# A nanobody against NifZ

Our target is NifZ from Magnetospirillum gryphiswaldense: MVEAEASELYGPPAFEPGEKVHSIREIRNDGTYPGLAMGEFLIHRGDVGYVKSVGTYLNRFYVYAIDFVDRGMLVGMRTHEIESLEQPQ

The starting binder is a nanobody of 118 residues: QVQLVESGGGLVQAGGSLRLSCAASGSVSRIESMGWYRQAPGKERELVAAINLIFGPTYYADSVKGRFTISRDNAKNTVYLQMNSLKPEDTAVYYCAAALKDEKDLYWGQGTQVTVSS

This is the structural model for those sequences.
């Protein structure tokens, strides 16, 4: 595969299971969640969740299963869509 | 250990729709993720859409968001790519790909041609 878009799997996941994160993007239903209308908000910017598990899309990008506890939803998020709330210091 | 067979390609006018299918056989219980790449003449193969089969989320390249939808049939080990509002720029060979647990290399289908006329 030529490098139109770089693989993330050259290194370890940016977030680990159990880590507290928040969304830095608004996420809308793209048809994946059939109980909601197309285009309805799934996740608002700033929503807090916890990493439940880590998987991939075709061994190219990490996808994080985020438990957004206040919404009662498990949502797959990309690395650039979330930010750690745990202090690196 | 996994075979992937694409179907559904063809010639369509701009603005039209096509639905691609990819049927998986063999060691299908080991598949973690499936999806679609495409390659136009003289260009690099690019990831178009993917689904993680373990917890279900989907990925789309920006160029196809809102127009293409990847889905799966739970009973048939098949993924689909619904392509709406097709543009001449979508013309390419579309390849199904699968990632198996604990294997770094992808499994590939033979490809199906999609041609969008203006």
């Amino acid at each position: 595969m030529v490098e139109a878009e770089a693989s993330e799997l050259y290194g370890p996941p940016a977030f680990e299971p159990g880590e507290k994160v928040h969304s830095i993007r608004e996420i809308r239903n793209d048809g994946t969640y059939p109980g909601l209308a197309m285009g309805e908000f799934l996740i608002h910017r700033g929503d807090v969740g916890y990493v439940k598990s880590v998987g991939t899309y075709l061994n190219r990008f990490y996808v994080y299963a985020i438990d957004f506890v206040d919404r009662g939803m498990l949502v797959g998020m990309r690395t650039h869509e979330i930010e750690s709330l745990e202090q690196p210091q | 250990q996994v075979q992937l067979v694409e179907s559904g390609g063809g010639l369509v006018q701009a603005g039209g729709s096509l639905r691609l299918s990819c049927a998986a056989s063999g060691s299908v219980s080991r598949i973690e993720s499936m999806g679609w790449y495409r390659q136009a003449p003289g260009k690099e193969r690019e990831l178009v859409a993917a689904i993680n089969l373990i917890f279900g989320p989907t990925y789309y390249a920006d160029s196809v968001k809102g127009r293409f939808t990847i889905s799966r049939d739970n009973a048939k080990n098949t993924v689909y790519l619904q392509m709406n509002s097709l543009k001449p720029e979508d013309t390419a060979v579309y390849y199904c790909a699968a990632a198996l647990k604990d294997e770094k290399d992808l499994y590939w289908g033979q490809g199906t041609q999609v041609t969008v006329s203006s």

The site centres on target T56, Y57, L58 and N59, where a strand runs into a loop. The nanobody's CDR2 lies against Y57 and the neighbouring strands, while CDR1, CDR3 and the framework gather around L58. Numbering is sequential along each chain, rather than by an antibody scheme.

Every structure and binding outcome here is a computer prediction, with nothing measured. Each candidate carries edits to the binder and is compared with the parent, meaning the best design so far.

## CDR2 and the target's strands

We begin with P57F, which improves predicted binding. The proline in CDR2 touches target Y57, V63 and G76. Phenylalanine keeps these and reaches A65, L74 and V75, so the gain probably comes from covering more nonpolar surface, even though binder E32 loses a backbone hydrogen bond to target T56. This candidate becomes the parent.

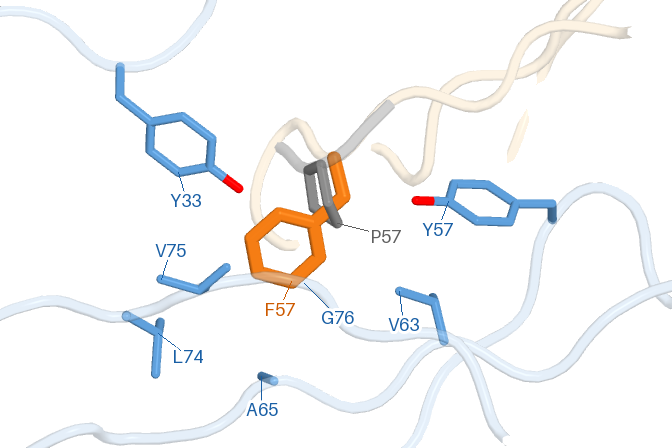
P57F, with the old side chain in gray, the new one in orange, and target residues including Y57, V63 and L74 in blue. Here and below, any dashes link polar atoms that lie close in one sampled model; the text goes by what most predictions agree on, which may be fewer bonds.

Next come F57I, T58E, A99Y and L106F, which together make the binder bind far worse in the model. The pose changes. Binder I57 retains only target L74, and E58 loses the backbone hydrogen bond to target Y57. The new CDR3 aromatics leave target L58 for the region around D30. We cannot single out a cause, and we keep the parent.

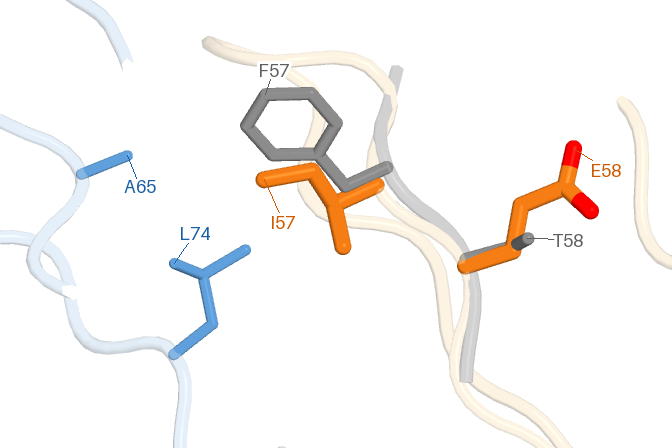
F57I and T58E near target A65 and L74, with the old binder laid onto the new pose.

For A50Y, the computed verdict is strongly detrimental. The alanine in CDR2 sits against target Y57 and L58, and with tyrosine there the model finds no convincing arrangement. Presumably the space is too tight for a ring.

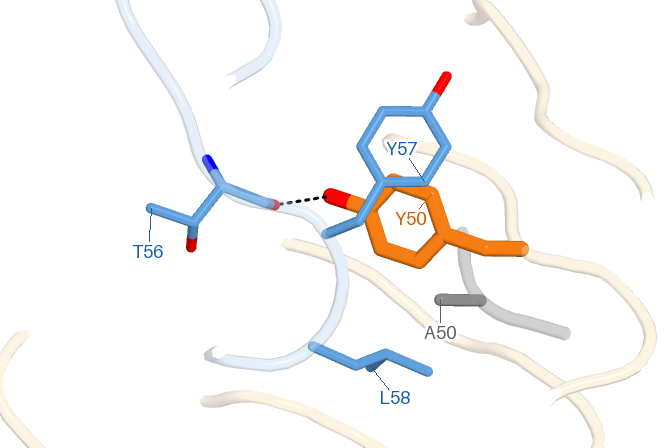
A50Y beside target T56, Y57 and L58.

With T58I, the predicted association is about as strong as the parent's. The hydrogen bond to target Y57 uses the binder's backbone, so it survives the swap. Isoleucine adds a contact with target T32 to no evident benefit, and threonine stays.

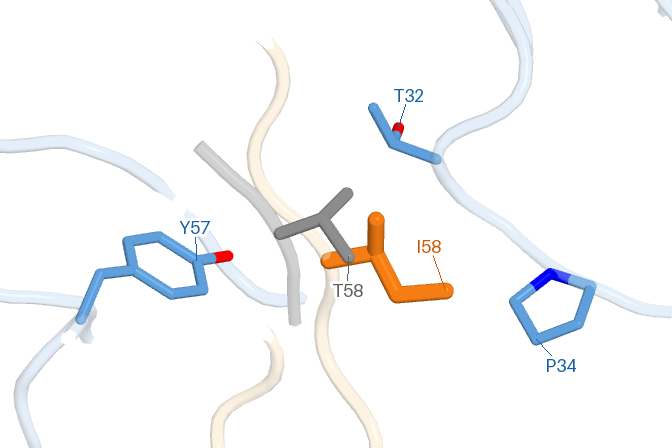
T58I beside target T32, P34 and Y57.

## Around target Y57 and L58

What S33H, A50I, N52Q and Y59F do to predicted binding is reduce it sharply. In the parent, binder S33 and N52 hydrogen-bond to the backbone of target L58 and T56, respectively, and binder Y59 to target E5. This candidate enlarges positions 33, 50 and 52 and removes the tyrosine hydroxyl. No reliable pose emerges, so crowding is only a plausible explanation.

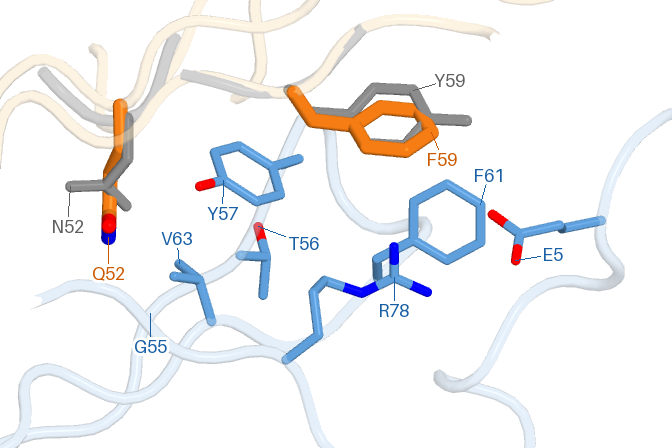
Y59F and N52Q, laid onto the parent's pose, near target E5, T56, Y57 and F61.

The pair S33A and T58D makes the modelled binder bind worse. Alanine still touches target L58 but has no hydroxyl for its backbone, and aspartate brings a negative charge close to target D30. Binder N52 also loses its contacts. Either edit could be responsible, and new framework contacts with target L58 do not compensate.

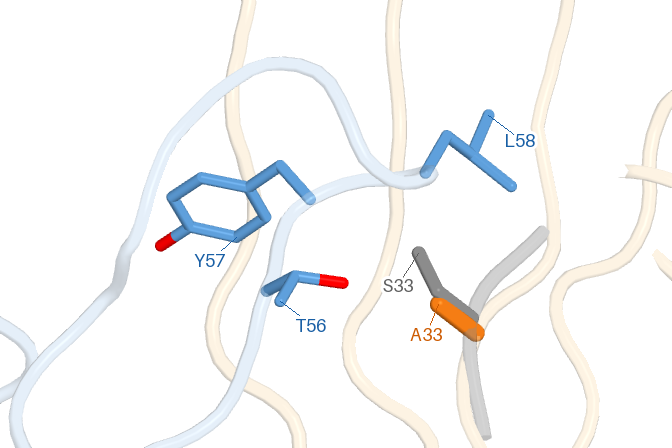
S33A beside target T56, Y57 and L58.

On G35T, N52Y, F55G and Y59D, the predicted verdict is heavily detrimental, with no dependable pose. Bulk arrives at binder G35, which grazes target L58, and at N52, beside target T56. Meanwhile the rings that covered target A65, L74, Y57 and F61 disappear. Both crowding and lost packing could contribute.

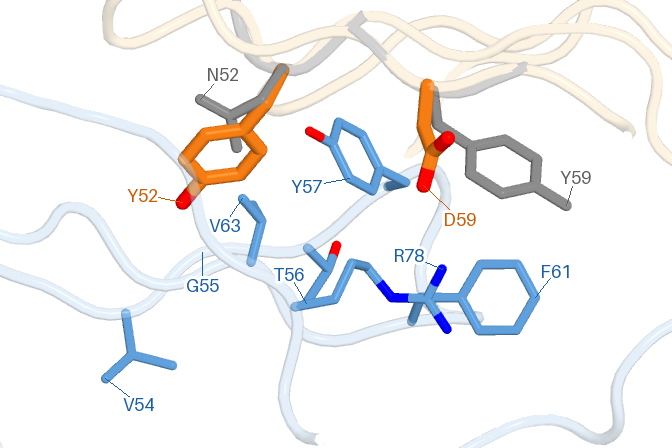
N52Y and Y59D, laid onto the parent's pose, near target T56, Y57 and F61.

With M34Y and N52D, the computed association is much weaker. Binder position 34 only brushes target L58 in either form. Aspartate keeps the contact with target Y57 but loses V63 and the hydrogen bond to T56, as might be expected without an amide donor. Binder S33 and A97 also stop packing against target L58. The two edits' effects cannot be separated.

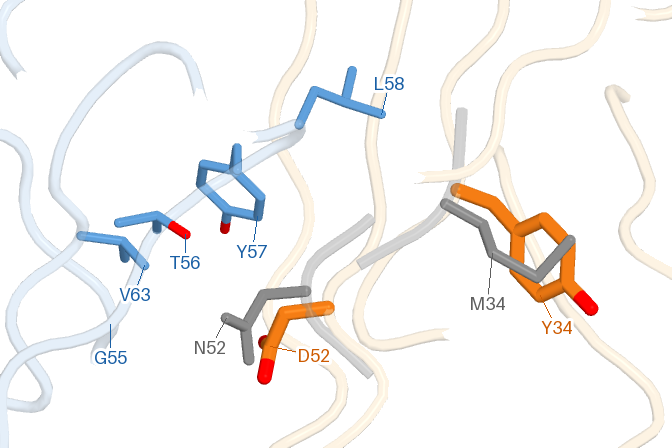
N52D and M34Y near target T56, Y57, L58 and V63.

Now take S33F alone: it greatly reduces predicted binding. Serine fits against target Y57 and L58 while bonding to the L58 backbone. Phenylalanine cannot make that bond and probably does not fit, and the model cannot place the binder with confidence.

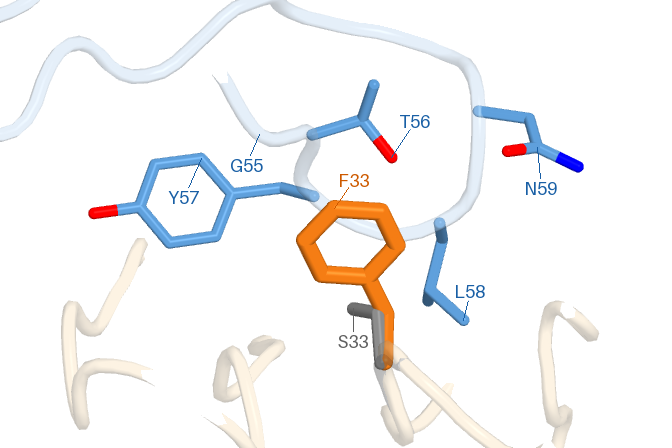
S33F, laid onto the parent's pose, beside target Y57, L58 and N59.

## CDR2 and CDR3 on either side of the target loop

Together, N52T and K104P make the binder bind better in the model. Threonine keeps target Y57 but gives up V63 and the T56 hydrogen bond, and binder S33 loses packing too. In CDR3, proline retains the backbone hydrogen bond to target N59. The contacts do not explain the gain, although proline might stiffen the loop helpfully. Both edits enter the new parent.

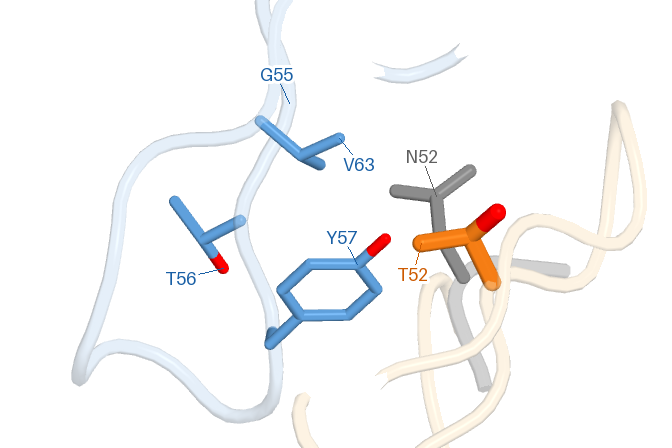
N52T beside target T56, Y57 and V63.

The computed verdict on M34Y with A50V is severely detrimental, and no trustworthy pose is found. Binder M34 hardly meets target L58, whereas A50 rests on both Y57 and L58. Even valine may be too large there, but M34Y could also disturb the nanobody's core.

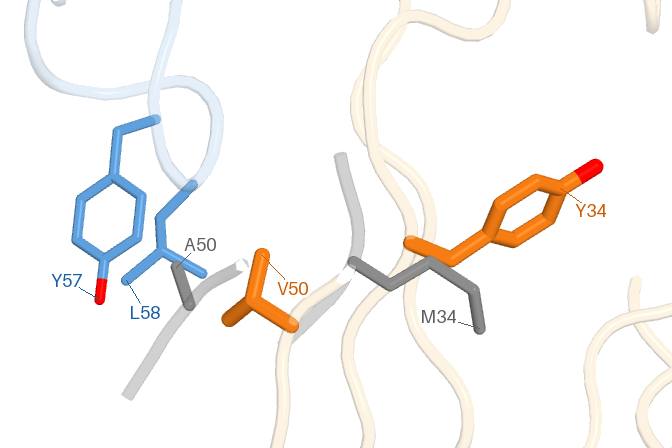
A50V and M34Y near target Y57 and L58.

With F57Y, Y59R, P104I and L106I, the predicted association is far weaker. These put a hydroxyl into the nonpolar patch around target L74 and a charge beside target F61, and they alter CDR3 where it meets target L58 and N59. Without a credible pose, we cannot tell which matters.

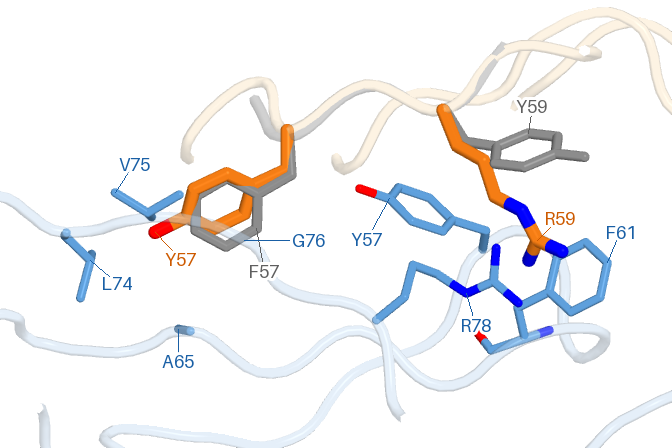
F57Y and Y59R, laid onto the parent's pose, near target Y57, F61, L74 and R78.

The effect of S33W, F57Y, Y59W and A97V is a large drop in predicted binding, again with no settled pose. Every edit adds bulk where the parent already meets the target: binder 33 and 97 at L58, and 57 and 59 around Y57. Overfilling seems likely.

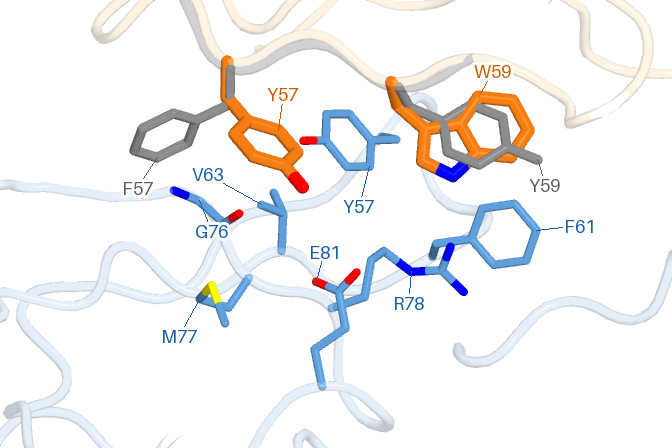
F57Y and Y59W, laid onto the parent's pose, near target Y57, F61, V63 and R78.

Combining T52N, F55L, T58N and Y59L makes the modelled binder bind better. Restoring asparagine at 52 recovers the T56 hydrogen bond and the V63 contact on the target. Binder N58 adds a hydrogen bond to target T32, and L59 keeps target Y57 and F61 while reaching V2 and R78. Binder L55 makes only glancing contact, having given up target K52, A65 and L74. In CDR1, E32 and S33 regain contacts. The credit belongs to the set, which becomes the parent.

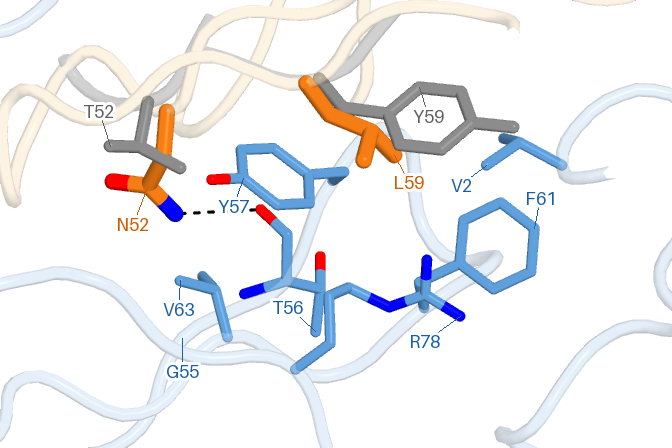
Y59L and T52N near target V2, T56, Y57, F61 and R78.

## Along the target backbone from T56 to N59

For N52G, the predicted verdict is strongly detrimental. The pose shifts, and although glycine makes a backbone hydrogen bond to target Y57, the packing on Y57 and V63 is gone. Binder positions 52 and 32 both lose their bonds to target T56. Since threonine was tolerated in an earlier candidate, the likely need is a compact side chain that holds CDR2 in place, more than one particular hydrogen bond.

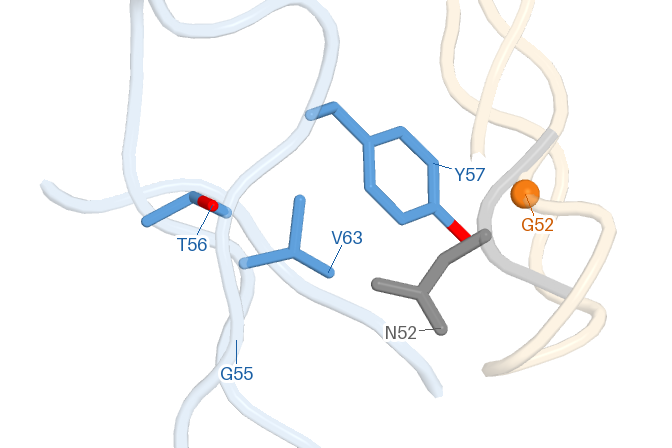
N52G beside target T56, Y57 and V63.

With S33R, the computed association is much weaker, and the binder has no well-defined placement. Arginine can donate hydrogen bonds, but it is probably far too long for serine's niche against target Y57 and L58. That echoes the phenylalanine result.

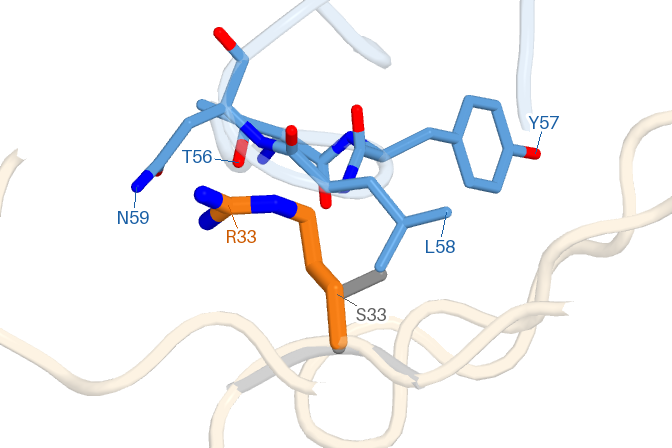
S33R, laid onto the parent's pose, beside target T56, Y57, L58 and N59.

What I51M, F57G, E103D and L106K do to predicted binding is cut it severely. Binder 51 still only skims target Y57, and D103 keeps the backbone bond to target N59. Binder K106 stays on target L58 and gains a salt bridge to E3. Glycine at 57, however, abandons nearly the whole patch from target Y33 to G76. That is the likeliest cause, though framework contacts with target V2 and E3 are lost as well.

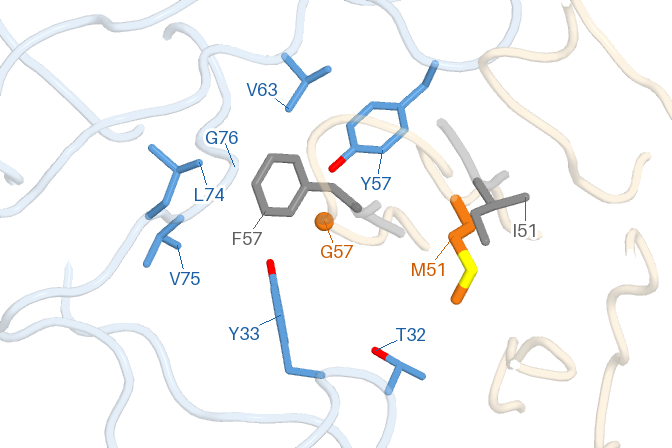
F57G and I51M near target Y33, Y57, V63 and L74.

The single edit A99K makes the binder bind far worse in the model, leaving its pose uncertain. This CDR3 alanine nestles against target L58 and N59, where a long, charged side chain presumably finds neither room nor a partner.

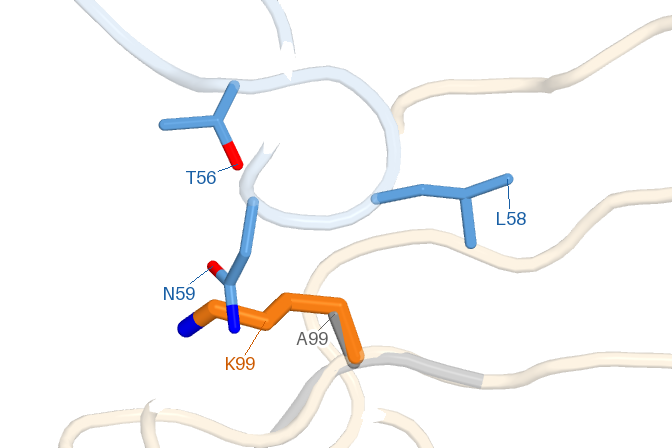
A99K, laid onto the parent's pose, beside target T56, L58 and N59.

On G35V with L59F, the computed verdict is heavily detrimental, with no convincing pose. Valine adds bulk where glycine just reaches target L58, and phenylalanine replaces the leucine lying among target V2, Y57, F61 and R78. Earlier parents accommodated tyrosine at 59, so suspicion falls more on G35V, though neither edit is tested alone.

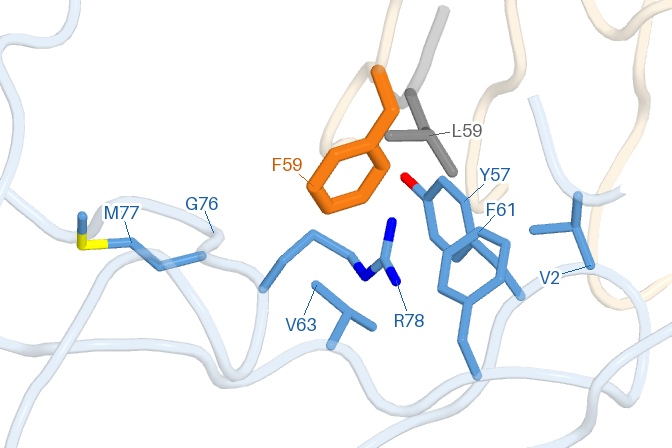
L59F near target V2, Y57, F61 and R78.

## The whole interface

The best design is the candidate made with T52N, F55L, T58N and Y59L. Its net changes from the start are F55L, P57F, T58N, Y59L and K104P. It is predicted to bind far better than the starting nanobody, with a confidently modelled interface.

Its sequence is: QVQLVESGGGLVQAGGSLRLSCAASGSVSRIESMGWYRQAPGKERELVAAINLILGFNLYADSVKGRFTISRDNAKNTVYLQMNSLKPEDTAVYYCAAALKDEPDLYWGQGTQVTVSS

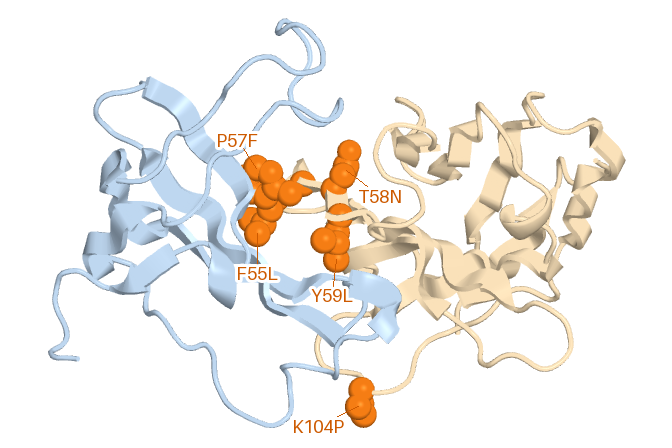
The final complex, with the target in pale blue, the binder in pale orange, and side chains that differ from the start as orange spheres.

So what does this target want? The predictions favor phenylalanine at binder 57, spread over target Y57, V63, A65 and L74 to G76. It is the only edit that helps on its own. Around target Y57 and L58 they favor small residues: serine at binder 33, with its hydrogen bond to the target backbone, and alanine at 50 and 99. Glycine at 35 is best left alone, on weaker evidence.

At binder 52 they favor a compact, neutral, polar side chain, asparagine or threonine. Position 58 bonds to target Y57 through its backbone and accepts several neutral residues, with asparagine also reaching target T32. At 59, leucine or tyrosine covers target Y57 and F61. In CDR3, the favored design keeps backbone bonds from 103 and 104 to target N59, and leucine at 106 against target L58.

The things to avoid, by these predictions, are bulk at binder 33, 50 and 99, glycine at 52, and probably both an acid at 58, near target D30, and the loss of phenylalanine at 57.